User: A glutamate on one of the target's helices sits where all three of my nanobody's CDR loops meet. The target is a carrier domain-containing protein from Actinomycetes.

Target sequence: MSVETGTQRDVLEVVLVHCWESTLRKKPIGVDDNFFALGGHSLAAMRVATRLRKSLGVTVDYGMVLEHLTVAALARALRDSGVPSSELDRAGHAYVAEHGLAA

Starting nanobody: EVQLVESGGGLVKPGGSLRLSCAASGFTISKYAMAWFRQAPGKEREFVSKIFRGGFIEYADSVKGRFTISRDNAKNSLYLQMNSLRAEDTAVYYCARMRYGLKPAIDIWGQGTLVTVSS

Folding the sequences together gives this model.
Amino acid sequence: MSVETGTQRDVLEVVLVHCWESTLRKKPIGVDDNFFALGGHSLAAMRVATRLRKSLGVTVDYGMVLEHLTVAALARALRDSGVPSSELDRAGHAYVAEHGLAA
Amino acid sequence: EVQLVESGGGLVKPGGSLRLSCAASGFTISKYAMAWFRQAPGKEREFVSKIFRGGFIEYADSVKGRFTISRDNAKNSLYLQMNSLRAEDTAVYYCARMRYGLKPAIDIWGQGTLVTVSS
């Protein structure tokens, strides 16, 4: 399945932006903003990994956060991780609805 | 062919220093997380230090403040500066290439270089 650039926002990016904004206490965060330039560090990456487990049900090592340094790159890495995209979409939509986010 | 070749090991007295080198071939070192591990006789291989693709660095607690990892992208090489060496640092030291999906994995090991710290 392919998603065309600029035609629809990936729900996973919406979730990740919210997770990063909550962890880094910065707003707004763009999907191409660099994690370290936003003040990210190893403790923040661990907190992001914890939020991803709670929000998406995906257990990730914090190193995945530190190797994929934009929301867009991390979303793509999660989509390529072997977790079915339908499960990521379901969990993502549930999170967006729970937190009243714009998708 | 993808290879990692360590050098710089040897015999050193406690309190001394050594600099290990790891030459990478067949791939660009800056595109991967890279790590040092060590294995003392009769023990399992243990983490020493790693540098993420973006440059963030981590150390094992036992070496923090004494060892410094670095890389030289122009020479396609990884380094480990080891200061204030102790007998417990005696081990074969391995360079490793890491990959990060959901869990970390090591996909390439070097052959190792022996460091002996003894009086």
């Amino acid at each position: 399945m392919s998603v065309e650039t600029g035609t629809q926002r990936d729900v996973l990016e919406v979730v990740l932006v919210h997770c990063w904004e909550s962890t880094l206490r910065k707003k707004p965060i763009g999907v191409d903003d660099n994690f370290f330039a936003l003040g990210g560090h190893s403790l923040a990456a661990m907190r992001v990994a914890t939020r991803l487990r709670k929000s998406l049900g995906v257990t990730v090592d914090y190193g995945m956060v530190l190797e994929h340094l934009t929301v867009a790159a991390l979303a793509r890495a999660l989509r390529d991780s072997g977790v079915p995209s339908s499960e990521l979409d379901r969990a993502g939509h549930a999170y967006v609805a729970e937190h009243g986010l714009a998708a | 062919e993808v290879q990692l070749v360590e050098s710089g090991g040897g015999l050193v007295k406690p309190g001394g220093s050594l600099r290990l080198s790891c030459a990478a071939s067949g791939f660009t070192i800056s595109k991967y997380a890279m790590a040092w591990f060590r294995q003392a006789p009769g023990k399992e291989r243990e983490f020493v230090s790693k540098i993420f693709r973006g440059g963030f660095i981590e150390y094992a607690d036992s070496v923090k403040g004494r060892f410094t990892i670095s890389r030289d992208n122009a020479k396609n090489s990884l380094y480990l500066q080891m200061n204030s060496l102790r007998a417990e640092d005696t081990a074969v030291y391995y360079c490793a290439r890491m990959r990060y999906g959901l869990k970390p994995a090591i996909d390439i090991w070097g052959q190792g270089t022996l460091v002996t710290v003894s009086s």

How do they fit together?

Reply: All structures and binding outcomes here are computed, not measured. Numbering runs sequentially along each chain, without an antibody scheme.

That glutamate is target Glu67, touched by binder Ala33 in CDR1, Phe52 and Arg53 in CDR2, and Tyr100 in CDR3. CDR2 also reaches target Phe36, Tyr62 and Leu66, while CDR3 lies along the target loop from Val58 to Asp61. Each trial mutates the best nanobody so far, the incumbent, and is compared with it.

User: What do R53L and F56L do together?

Reply: The pair ranks worse. Binder Arg53 hydrogen-bonds with target Glu67, and binder Phe56 rests against target Phe36, Ser42 and Leu66. Leucine has neither arginine's polar tip nor phenylalanine's broad ring, so either loss could matter. The variant cannot be placed reliably, leaving its contacts unknown.

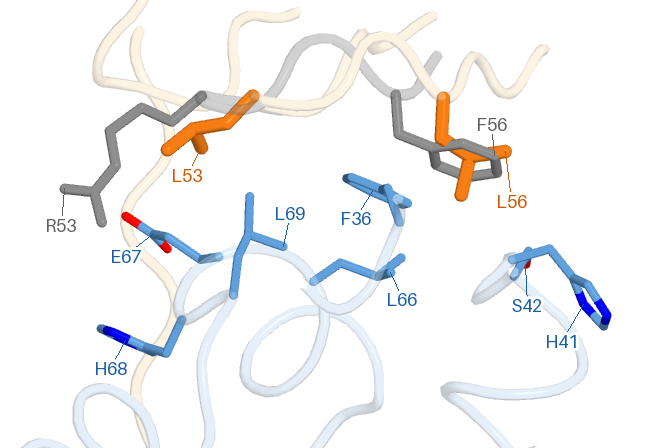
R53L and F56L near target Phe36, Ser42, Leu66 and Glu67, with old side chains gray, new ones orange and target residues blue. Each close-up shows one of several predicted models, with close polar atoms joined by dashes; the description keeps to bonds found in a majority of the models.

User: And Y100K with L102I?

Reply: Predicted affinity is lower. Binder Tyr100 covers target Gly63 and Glu67, and its backbone hydrogen-bonds to target His68. Binder Leu102 nestles among target Val58, Val60, Met64 and Ser81. Trading a ring for a flexible, charged chain while reshaping the leucine may loosen CDR3, but no dependable pose shows this.

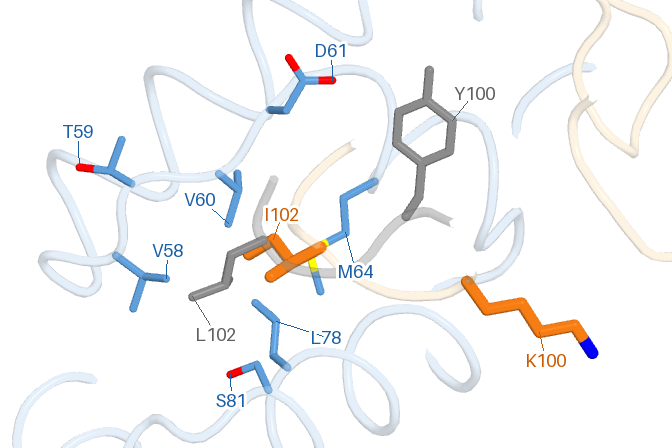
Y100K and L102I, laid onto the earlier design's pose, near target Val58, Asp61, Met64 and Ser81.

User: How about F52V with L102T?

Reply: These mutations are predicted to be damaging. Binder Phe52 lies across target Gly63, Leu66 and Glu67, a span valine probably cannot cover. Threonine also offers less nonpolar surface than leucine to the target patch around Val58. The new binding geometry is uncertain, and neither mutation can be singled out.

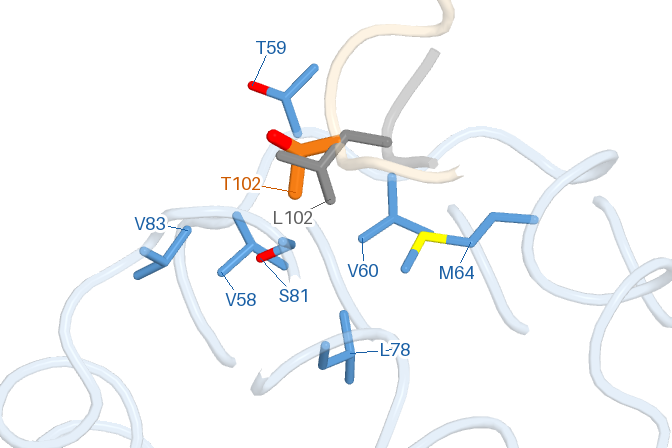
L102T near target Val58, Val60, Met64 and Ser81.

User: What happens with F52N and P104K?

Reply: The variant ranks worse, so the starting design remains the incumbent. A small polar amide replaces the ring at binder position 52, and lysine replaces the proline touching target Asp61. Lost packing or a floppier CDR3 could be responsible, though the model settles on no clear arrangement.

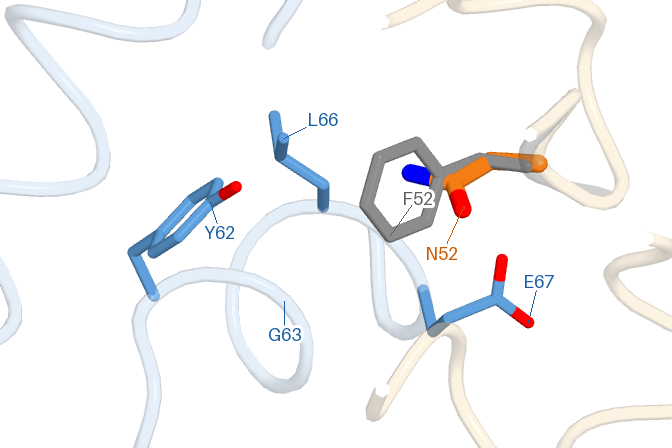
F52N, laid onto the earlier design's pose, near target Gly63, Leu66 and Glu67.

User: What about F52Y?

Reply: Predicted affinity is higher, and F52Y is carried forward. Binder Tyr52 covers target Gly63, Leu66 and Glu67 just as phenylalanine does. Glycine has no side chain, which plausibly lets either ring lie close to the helix. Elsewhere, binder Arg53 gains a hydrogen bond to target His68, and binder Leu102 loses touch with target Val60. The added hydroxyl shows no bond to the target, so the benefit may come from a subtle repositioning.

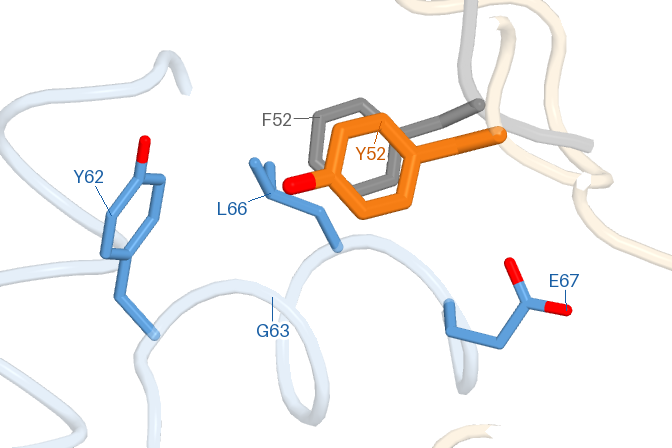
F52Y near target Tyr62, Gly63, Leu66 and Glu67.

User: How does A105T fare?

Reply: It ranks better and joins the incumbent. Neither alanine nor threonine at this CDR3 position keeps a contact with the target, so contacts do not explain the gain. Threonine's branched side chain might help shape the loop.

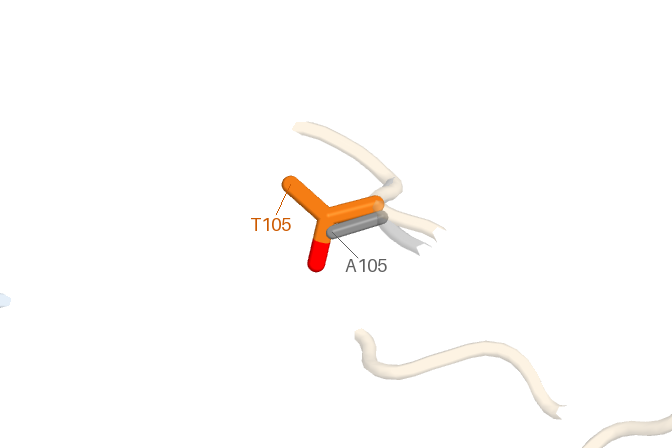
A105T, with no target residue near enough to draw.

User: And P104Q?

Reply: Predicted affinity is far lower. Binder Pro104 sits against target Asp61, whereas the glutamine variant has no trustworthy pose. Proline restricts its own backbone and may hold CDR3 where binder Leu102 can form its backbone hydrogen bond with that same aspartate. This would also fit the trial containing P104K.

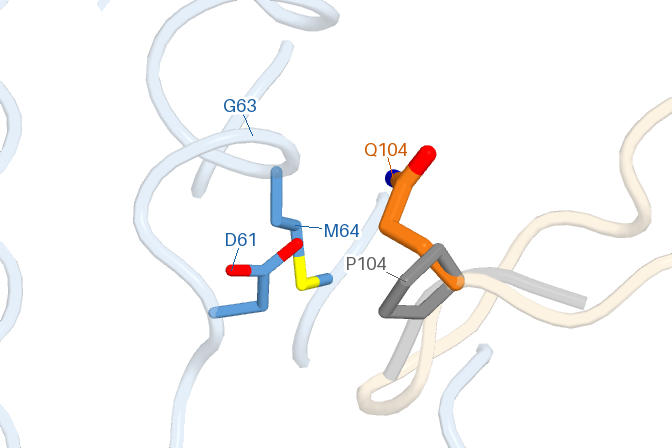
P104Q near target Asp61, Gly63 and Met64.

User: What comes of A33G with T105R?

Reply: Together they are predicted to be severely damaging. In the incumbent, the backbone of binder Ala33 hydrogen-bonds to target Glu67, while binder Thr105 has no lasting target contact. Glycine could loosen CDR1, or a bulky, charged arginine could disturb CDR3. With two mutations and no reliable complex, the cause stays open.

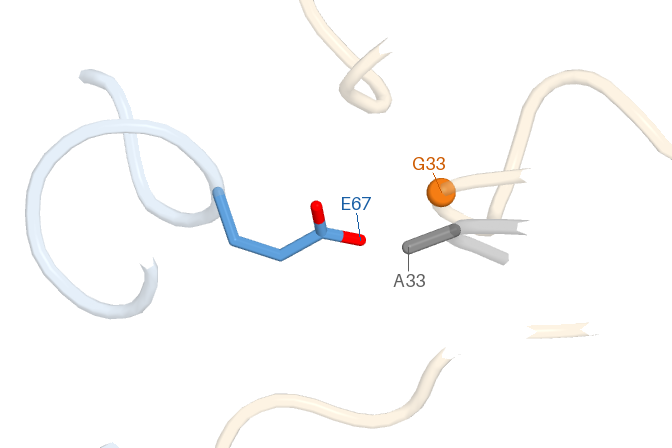
A33G near target Glu67.

User: What does L102I do alone?

Reply: It ranks worse. Binder Ile102 keeps the backbone hydrogen bond with target Asp61 and still touches target Val58 and Ser81, but exchanges target Met64 for Val83. Isoleucine matches leucine in size and branches closer to the backbone, suggesting that this patch is sensitive to shape as well as hydrophobicity.

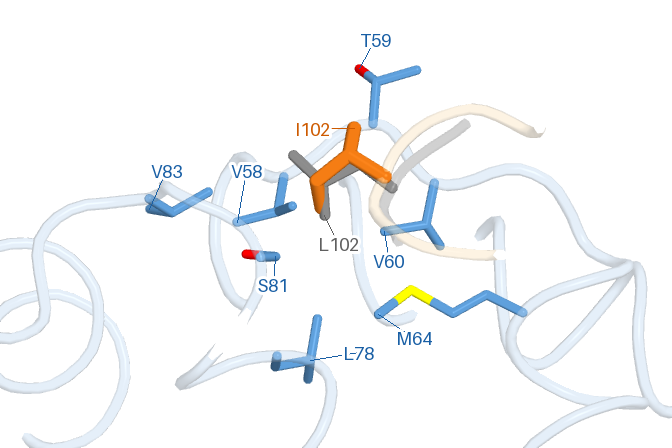
L102I near target Val58, Met64, Ser81 and Val83.

User: And I106V?

Reply: Predicted affinity is lower. Neither side chain at this CDR3 position steadily touches the target. Even so, binder Tyr52 loses its contact with target Glu67, and binder Arg53 its hydrogen bond to target His68. Removing one carbon may act indirectly, altering how the loops sit.

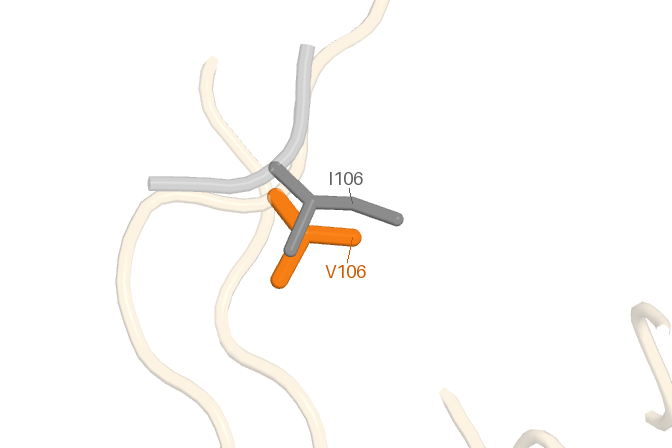
I106V, with no target residue close enough to show.

User: How does Y100W compare?

Reply: It ranks worse than the incumbent. Both rings lie against target Gly63, Met64 and Glu67, but binder Trp100 lacks the backbone hydrogen bond to target His68. The larger ring probably displaces the backbone without reaching any new partner.

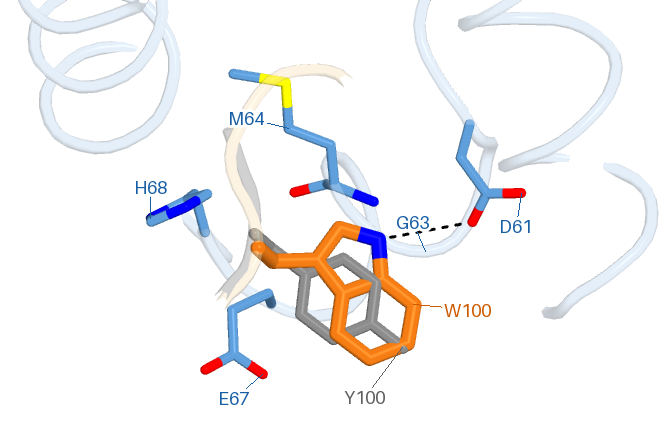
Y100W near target Gly63, Met64, Glu67 and His68.

User: What about E58K?

Reply: This mutation is predicted to be highly damaging. Binder Glu58 in CDR2 hydrogen-bonds to target Tyr62, and a carboxylate is a good acceptor for a tyrosine hydroxyl. Lysine reverses the charge and cannot accept that bond. This is a likely cause, although the variant's placement is unresolved.

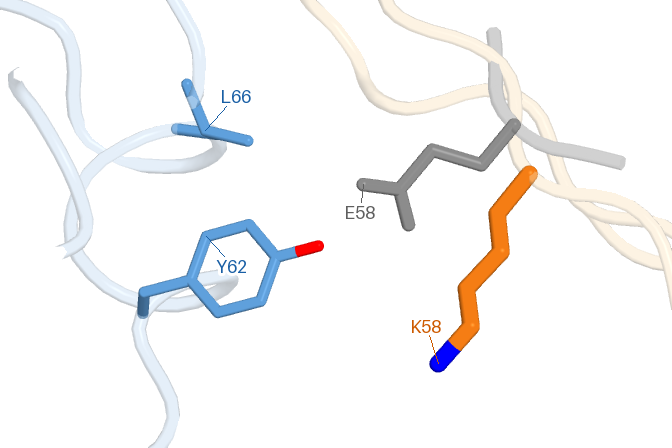
E58K near target Tyr62 and Leu66.

User: What if R53S accompanies I106V?

Reply: The pair is predicted to be advantageous, and both mutations enter the incumbent. Binder Arg53 hydrogen-bonds to target His68 and to the backbone of target Glu67. Ser53 gives up those bonds, keeps the one from its own backbone to the glutamate, and adds another from its side chain. A short hydroxyl seems well placed to hold that carboxylate. Binder Val106 still has no steady target contact, and since I106V alone ranks worse, serine probably supplies the gain.

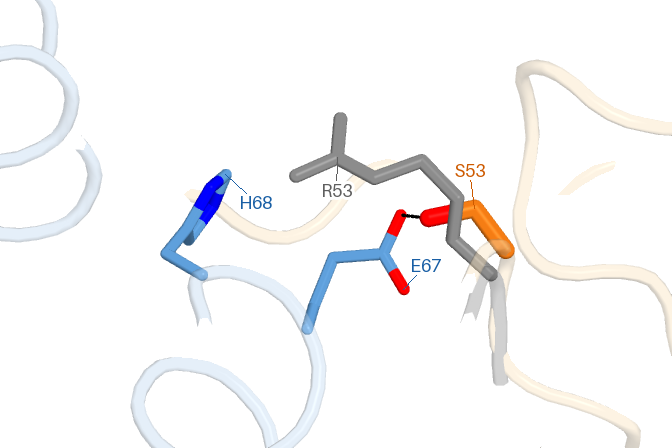
R53S near target Glu67 and His68.

User: How does L102F do?

Reply: It ranks far worse. Like isoleucine, binder Phe102 touches target Val58, Ser81 and Val83 and misses Met64. It also loses the backbone hydrogen bond with target Asp61. The ring may be too bulky to let the two backbones meet, which would explain the larger penalty.

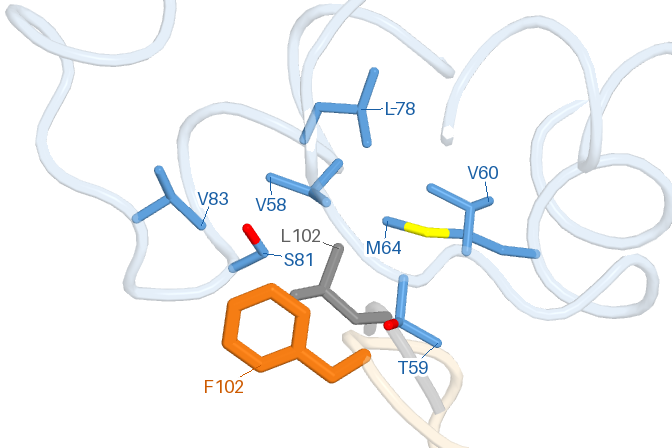
L102F near target Val58, Met64, Ser81 and Val83.

User: And Y52W with Y100W?

Reply: Predicted affinity is much lower. Both binder tyrosines lie over target Gly63 and Glu67, so two tryptophans may crowd the same stretch of helix, though no convincing pose emerges. Y100W alone ranks worse in an earlier incumbent, and the share due to Y52W is unknown.

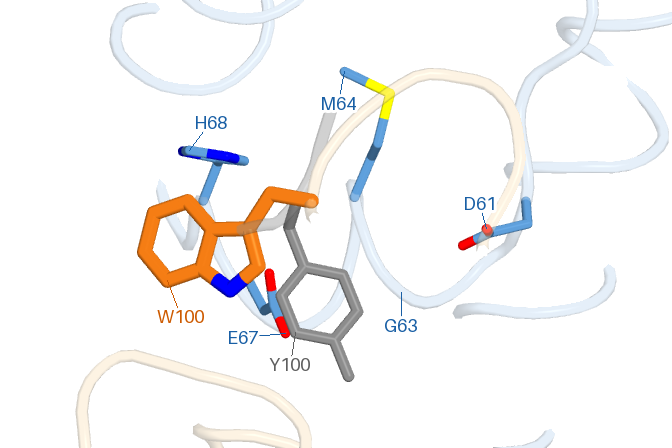
Y100W beside target Asp61, Gly63, Met64, Glu67 and His68.

User: What is the effect of S30G with M98E?

Reply: This variant ranks worse. Binder positions 30 in CDR1 and 98 in CDR3 have no persistent target contact before or after, so the interface offers no direct explanation. Added flexibility, or extra negative charge facing an acidic site, might contribute.

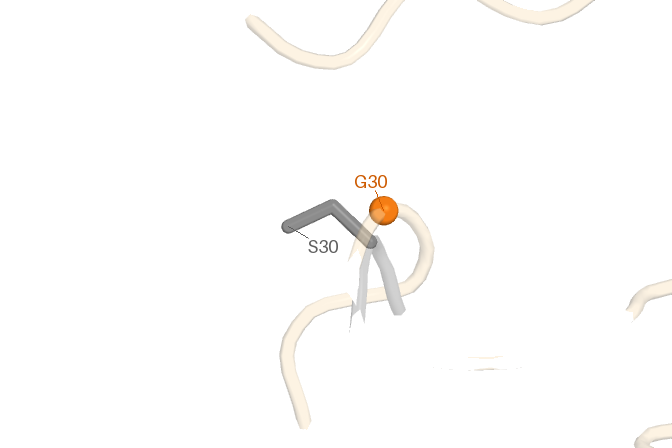
S30G, with no target residue within drawing range.

User: What about Y52R?

Reply: Predicted affinity is far lower. Binder Tyr52 presents a flat face to target Gly63, Leu66 and Glu67. Arginine could in principle pair with the glutamate, but the variant has no credible pose to support that. Losing the ring is the likelier problem, consistent with the trials containing valine or asparagine here.

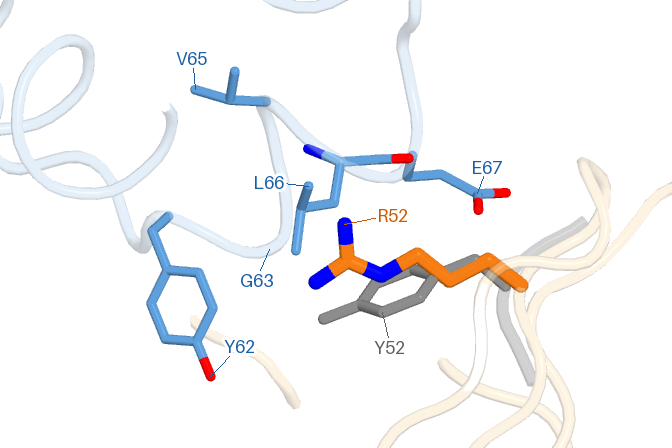
Y52R, laid onto the earlier design's pose, near target Tyr62, Gly63, Leu66 and Glu67.

User: Which design ranks best overall?

Reply: The one carrying F52Y, R53S, A105T and I106V. It ranks far better than the start, and its interface is predicted with moderate confidence.

Its sequence: EVQLVESGGGLVKPGGSLRLSCAASGFTISKYAMAWFRQAPGKEREFVSKIYSGGFIEYADSVKGRFTISRDNAKNSLYLQMNSLRAEDTAVYYCARMRYGLKPTVDIWGQGTLVTVSS

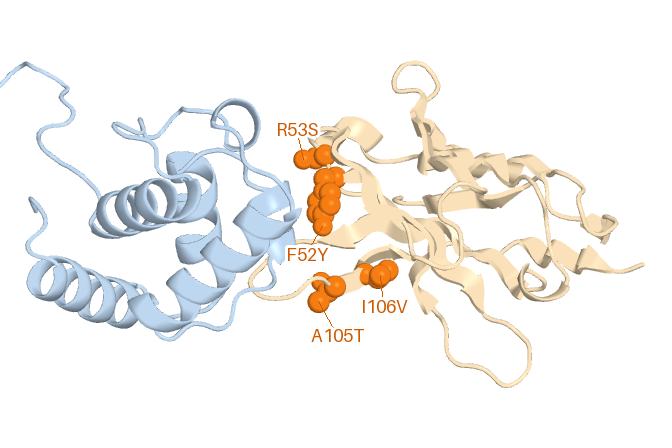
The whole final complex, with the target pale blue, the binder pale orange and side chains that differ from the start as orange spheres.

User: So what does this target want from a binder?

Reply: The predictions favor tyrosines at binder positions 52 and 100, lying over target Gly63 and Glu67, with a small hydrogen-bond donor, Ser53, engaging that glutamate. On one flank they favor an acceptor, binder Glu58, for target Tyr62. Binder Phe56 covers target Phe36 and Leu66 nearby, though its contribution is never isolated.

On the other flank they favor binder Leu102, which reaches target Met64 while pairing backbones with target Asp61, and a rigid Pro104. Binder Thr105 is preferred despite lacking a steady contact, while Val106 has no demonstrated benefit of its own.

They disfavor losing the ring at binder position 52, reversing the charge at 58, enlarging the ring at 100, changing the branching or adding bulk at 102, and replacing the proline at 104.